# Fitting a helical minibinder to THEM4

How can a small helical protein grip a surface that mixes oily side chains with charged ones? This site on the acyl-coenzyme A thioesterase THEM4 spreads both kinds across strands, loops and a helix. Covering nonpolar surface is generally favorable, but polar groups that lose their water need new partners.

Target sequence: MKKISNPYKKMAGYQCFGCAPHNHNGLQMSFAMDGEYMVSEWEPKDYFQGYYNVLHGGIQATLMDEIASWLVQVKLKTAGVTSTMNVRYKKPVSIDKGIIRLRAKLTGQHRNLAEIHVELFGPENELCAESDFVYFTYSREVAVKRLHYPDYEEFFEE

Starting binder, 83 residues: QDELQIVLEAANGALDVLDVLDGNTPAARDRARKAMSFFSRYAARLDATGLSVRQRVDLFFDLFNQLAELSDAELDAWLARND

All structures and binding outcomes here are computer predictions, with nothing measured. Each trial makes one or more replacements in the parent, the best design so far, and is judged against it. Replacements carry forward only where stated.

## 1. F61Y

Binder Phe61, on helix 3, rests against target Arg111, Asn112 and Leu113. What does adding a hydroxyl do?

Prediction: The replacement is expected to reduce affinity. Tyr61 keeps the first two contacts but loses target Leu113, suggesting that the more polar ring sits less well here.

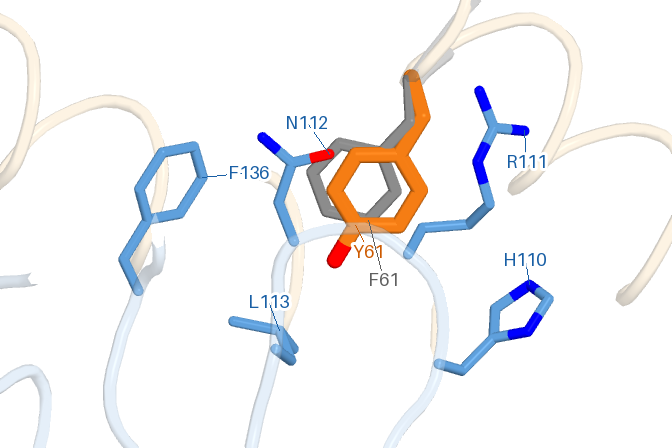
F61Y, with the old side chain gray, the new one orange, and target His110, Arg111, Asn112, Leu113 and Phe136 blue. Here and below, any dashes link polar atoms that lie close in one sampled model; the text follows the consensus of the predictions, so the two can differ.

## 2. D62Y and F64L

On helix 3, binder Asp62 forms a salt bridge with target Arg111, and binder Phe64 lies against target Phe136. What if both change?

Prediction: The modelled interface deteriorates sharply, and the binder has no reliable placement. Losing a charge pair or an aromatic contact could be responsible, but the effects cannot be separated.

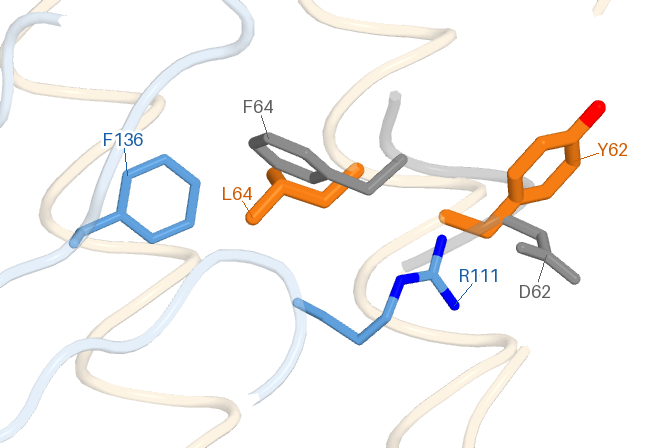
D62Y and F64L laid onto the parent's pose, beside target Arg111 and Phe136.

## 3. L4F and A14M

On binder helix 1, Leu4 has no lasting target contact, while Ala14 meets target Phe136 and Tyr138, with a backbone hydrogen bond to the latter. How do larger side chains fare?

Prediction: Affinity is expected to fall. Met14 keeps alanine's contacts, Phe4 gains none, and binder Ala11 and Phe61 now reach target Phe136. These contacts do not explain the decline.

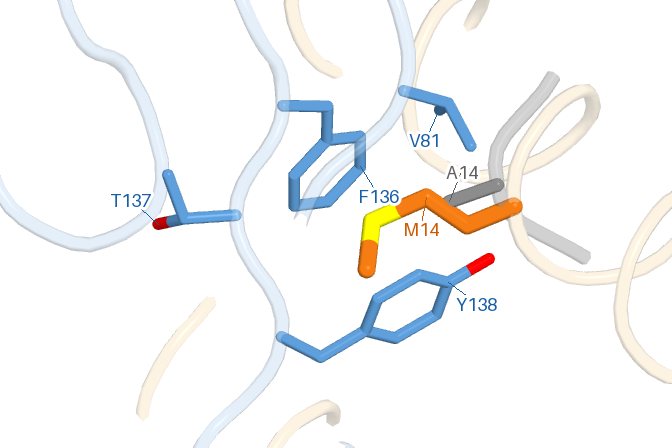
A14M among target Val81, Phe136, Thr137 and Tyr138.

## 4. D58H

Binder Asp58, on helix 3, hydrogen-bonds to target His110 and makes both a salt bridge and a backbone hydrogen bond with target Arg111. What happens with histidine?

Prediction: The modelled interface deteriorates. His58 touches and hydrogen-bonds to Arg111, and binder Val57 now meets His110. These gains probably fail to repay the lost His110 bond and salt bridge.

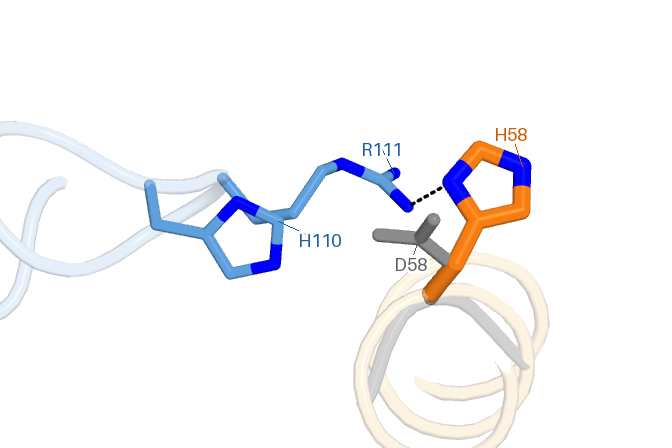
D58H beside target His110 and Arg111.

## 5. A10L and D62E

Binder Ala10, on helix 1, touches target Phe136, and binder Asp62 pairs with target Arg111. What follows from lengthening both?

Prediction: Expected affinity is about the same. Leu10 trades Phe136 for target Ser83 and Leu113, binder Phe61 picks up Phe136, and Glu62 has no persistent partner. New packing may offset the lost salt bridge, or both changes may matter little.

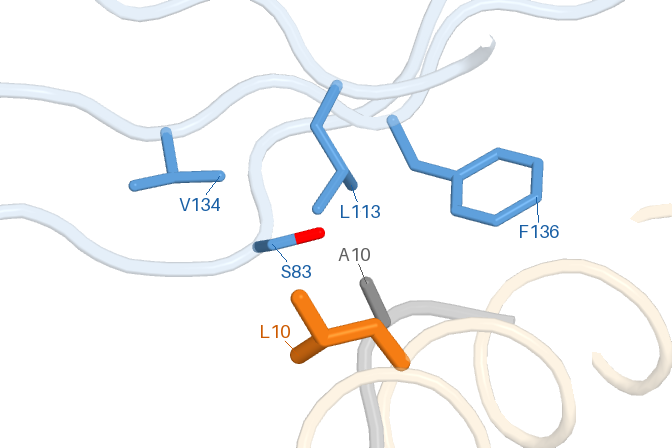
A10L with target Ser83, Leu113, Val134 and Phe136.

## 6. A10V

The parent's Ala10 contacts only target Phe136. How does valine compare?

Prediction: Valine is expected to reduce affinity. It keeps Phe136 and adds target Ser83 and Leu113, so lost contacts are not the explanation. Its branching next to the backbone, which helices tend to disfavor, may be the cost.

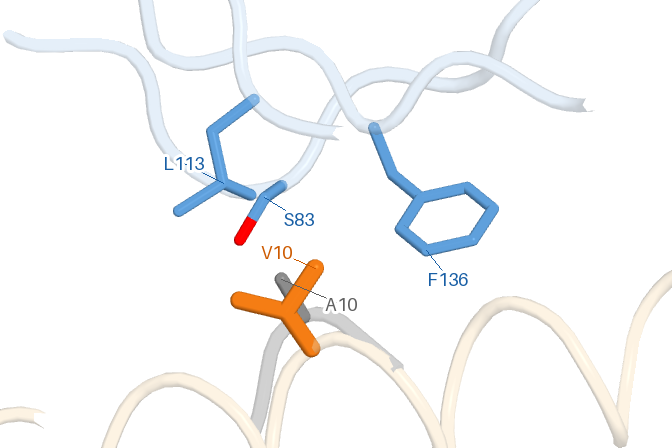
A10V with target Ser83, Leu113 and Phe136.

## 7. F38Y and R45E

Binder Phe38 and Arg45, on helix 2, make no sustained contact with the target. What do an added hydroxyl and a reversed charge do?

Prediction: The modelled interface is essentially unchanged. Neither new residue engages the target, which probably explains the tolerance.

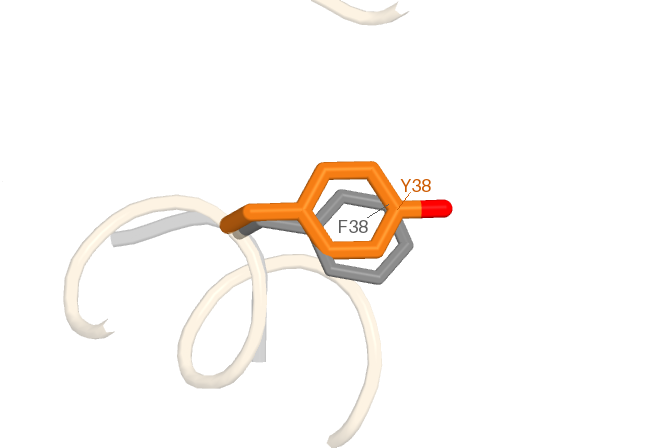
F38Y, with no target residue near enough to draw.

## 8. D58R

Binder Asp58 bonds to target His110 and Arg111. What if its charge is reversed?

Prediction: Lower affinity is expected. Arg58 only grazes Arg111 and loses aspartate's bonds, although binder Val57 and Phe61 gain contacts with target His110 and Phe136, respectively. A long cation is probably a poor neighbor for another arginine.

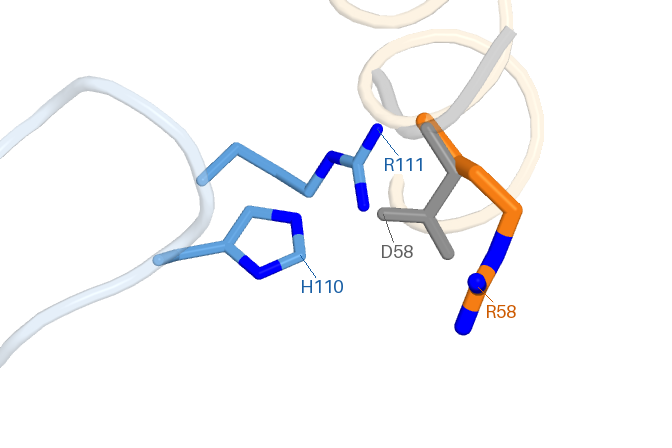
D58R beside target His110 and Arg111.

## 9. D58Y

Suppose tyrosine takes the place of binder Asp58, the partner of target His110 and Arg111. What results?

Prediction: The modelled interface deteriorates severely, leaving no dependable binding arrangement. The bulky ring likely cannot reproduce aspartate's short-range polar bonds.

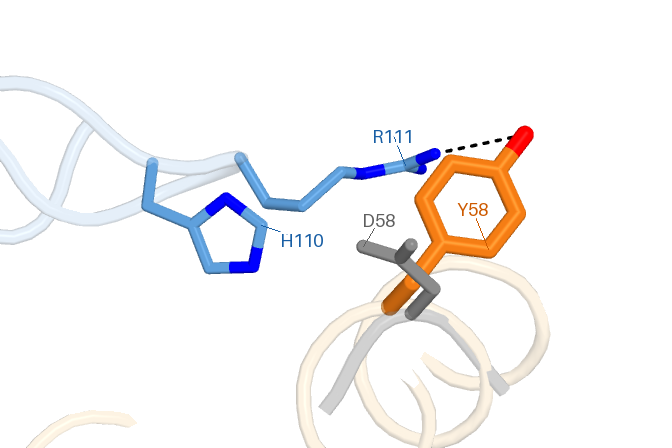
D58Y beside target His110 and Arg111.

## 10. A10F

Binder Ala10 offers target Phe136 a methyl group. What does an aromatic ring do in its place?

Prediction: The replacement is expected to enhance affinity, and A10F joins the parent. Phe10 spreads across target Ser83, Thr84, Leu113 and Val134, while binder Ala11 and Phe61 take up contact with Phe136. The flat ring probably covers these strands better than leucine or valine, neither of which reaches Thr84 or Val134.

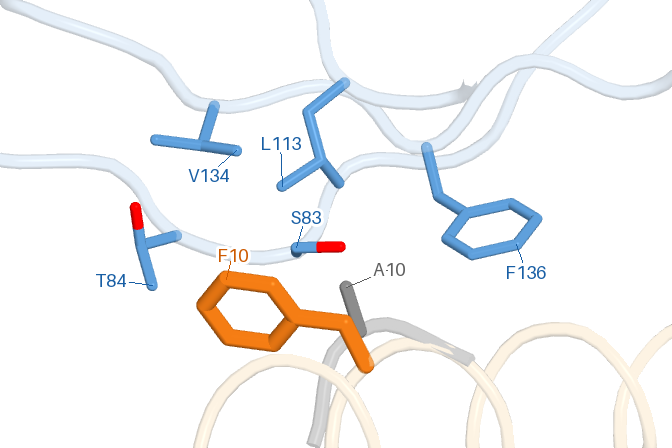
A10F with target Ser83, Thr84, Leu113, Val134 and Phe136.

## 11. D58N

In the new parent, binder Asp58 retains its hydrogen bonds to target His110 and Arg111, along with the salt bridge. What happens with a neutral amide?

Prediction: Expected affinity holds steady, and the parent keeps aspartate. Asn58 loses the salt bridge but preserves both hydrogen bonds. Set against histidine, arginine and tyrosine, this suggests that compact shape and the His110 bond matter more than negative charge.

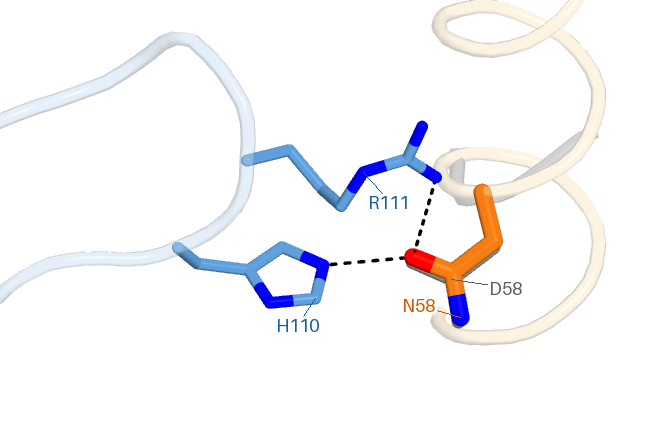
D58N beside target His110 and Arg111.

## 12. A14F and F64T

Binder Ala14 sits against target Phe136 and Tyr138, and binder Phe64 also meets Phe136. What if one position gains a ring while the other loses one?

Prediction: A large reduction in affinity is expected, with no trustworthy bound structure. Phe14 may crowd the target and Thr64 may leave Phe136 poorly covered, but neither is tested alone.

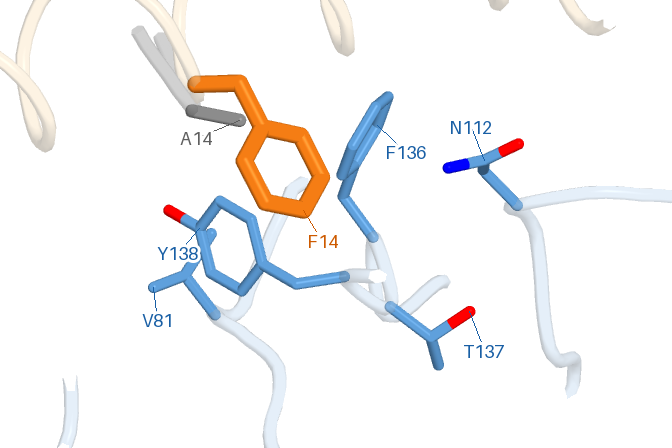
A14F laid onto the parent's pose, among target Val81, Asn112, Phe136, Thr137 and Tyr138.

## 13. A11Q

Binder Ala11, on helix 1, lies against target Phe136. How does glutamine fare there?

Prediction: The modelled interface deteriorates greatly, and the binder's position becomes uncertain. A long polar side chain probably lacks both room and hydrogen-bond partners against that ring.

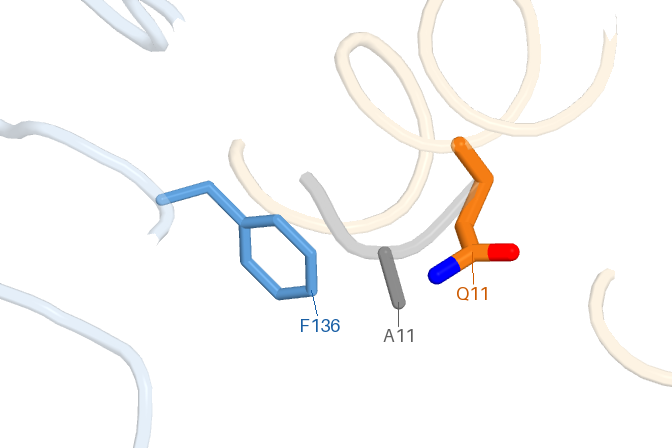
A11Q beside target Phe136.

## 14. V17M and F61D

Binder Val17, on helix 1, touches target Val81, while binder Phe61 spans target Arg111, Asn112, Leu113 and Phe136. What do methionine and aspartate bring?

Prediction: The pair is expected to reduce affinity drastically, and no clear docking emerges. Placing a charge where a ring covered nonpolar surface is a plausible cause, though Met17 may contribute.

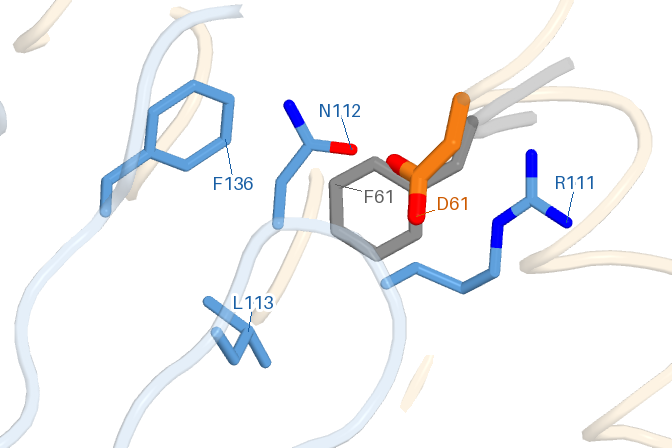
F61D with target Arg111, Asn112, Leu113 and Phe136.

## 15. D2T

Binder Asp2 occupies a loop near the chain's beginning, without a regular target partner. What is the effect of threonine?

Prediction: The modelled interface improves, so D2T carries forward. Thr2 has no regular partner either, leaving the gain unexplained by contacts.

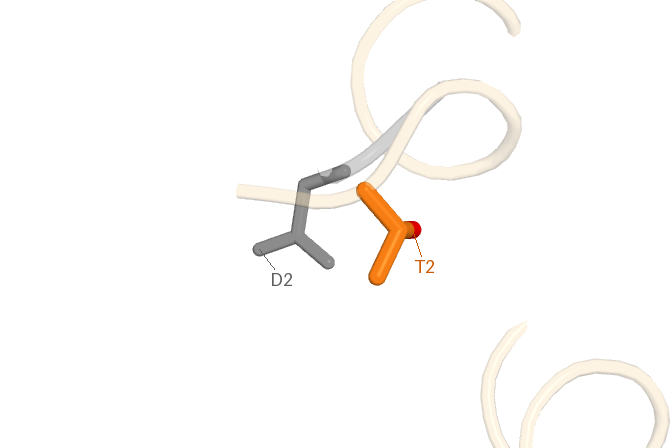
D2T, with no target residue near enough to draw.

## 16. I6R and V53S

Neither binder Ile6, on helix 1, nor binder Val53, on helix 3, consistently touches the target. What if both become polar?

Prediction: Together they are expected to enhance affinity, and both enter the parent. Arg6 brushes target Thr84 and Val134, while Ser53 stays unengaged. Polar groups may suit these peripheral positions, but neither replacement can be credited individually.

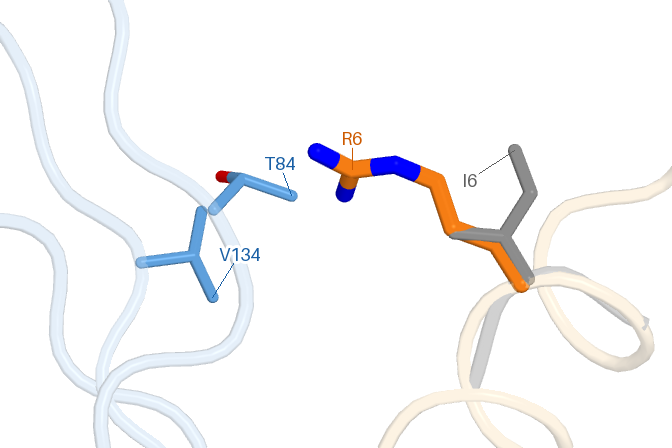
I6R near target Thr84 and Val134.

## 17. D22E and F61L

Binder Asp22, on helix 1, forms a salt bridge with target Arg146, and binder Phe61 contacts target Arg111, Asn112, Leu113 and Phe136. How do a longer acid and a smaller hydrophobic residue compare?

Prediction: Little change in affinity is expected, and neither replacement is kept. Glu22 preserves the salt bridge, and Leu61 loses only Leu113. Binder Phe10 exchanges Leu113 for Phe136. Binder Leu18 and Asp58 lose backbone hydrogen bonds to target Arg146 and Arg111, respectively, though Asp58 gains packing against Arg111. Conserving charge and hydrophobicity apparently suffices here.

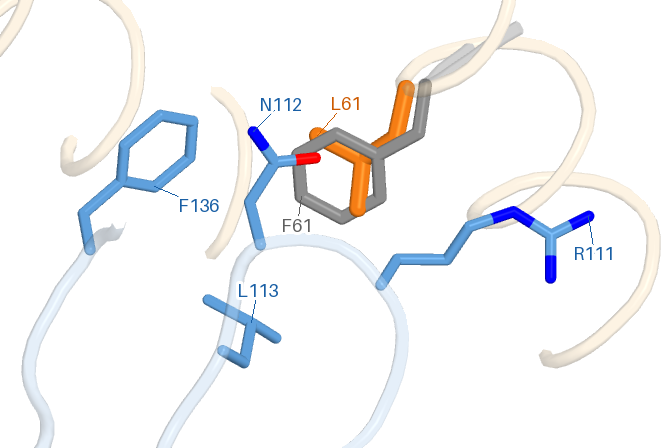
F61L with target Arg111, Asn112, Leu113 and Phe136.

## 18. D19R and M36K

Binder Asp19, on helix 1, skims target Arg146, while binder Met36, on helix 2, has no stable target contact. What happens when both become positive?

Prediction: The modelled interface improves, and both replacements are kept. Neither new side chain holds a target contact. Target Arg146 exchanges its backbone hydrogen bond with binder Leu18 for one with binder Ala68, and now lies near the like-charged binder Arg31. This rearrangement may contribute, but the contacts give no clear explanation.

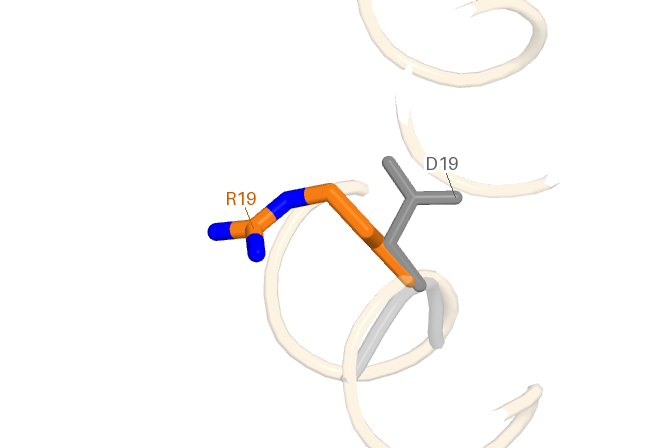
D19R, with no target residue near enough to draw.

## The resulting design

The best design overall carries D2T, I6R, A10F, D19R, M36K and V53S. Its interface is modelled with confidence, and it is predicted to bind far better than the starting design.

Final sequence: QTELQRVLEFANGALDVLRVLDGNTPAARDRARKAKSFFSRYAARLDATGLSSRQRVDLFFDLFNQLAELSDAELDAWLARND

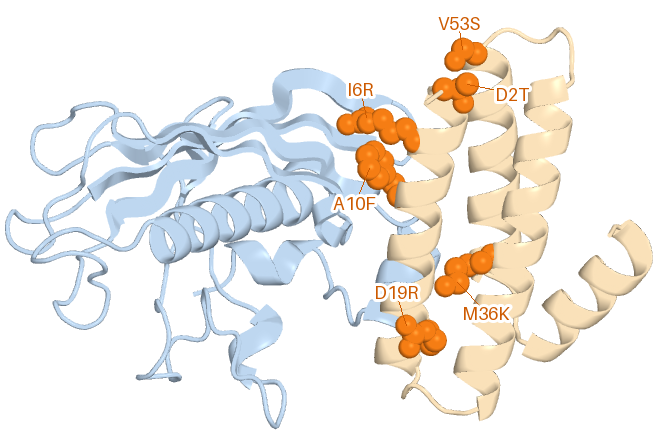
The whole final complex, with the target pale blue, the binder pale orange, and side chains that differ from the start as orange spheres.

## What THEM4 wants from a binder

On binder helix 1, the predictions favor a broad aromatic ring at position 10, covering target Ser83, Thr84, Leu113 and Val134. Beside it they favor small residues, Ala11 and Ala14, against target Phe136, although position 14 is varied only in paired replacements. Binder Val17, Leu18 and Leu21 extend the nonpolar face, and an acid at position 22 pairs with target Arg146.

On helix 3, they favor a compact hydrogen-bonding residue, aspartate or asparagine, at position 58, facing target His110 and Arg111. Position 61 appears to need a hydrophobic side chain such as phenylalanine or leucine. Keeping binder Phe64 against target Phe136 looks prudent, again on paired evidence. Binder Arg54, Asp62 and Asn65 supply further polar contacts, and polar replacements outside the main interface sometimes help for reasons that remain unclear.

The predictions disfavor valine at binder position 10, long or bulky side chains at 11, 14 and 58, and polar groups at 61.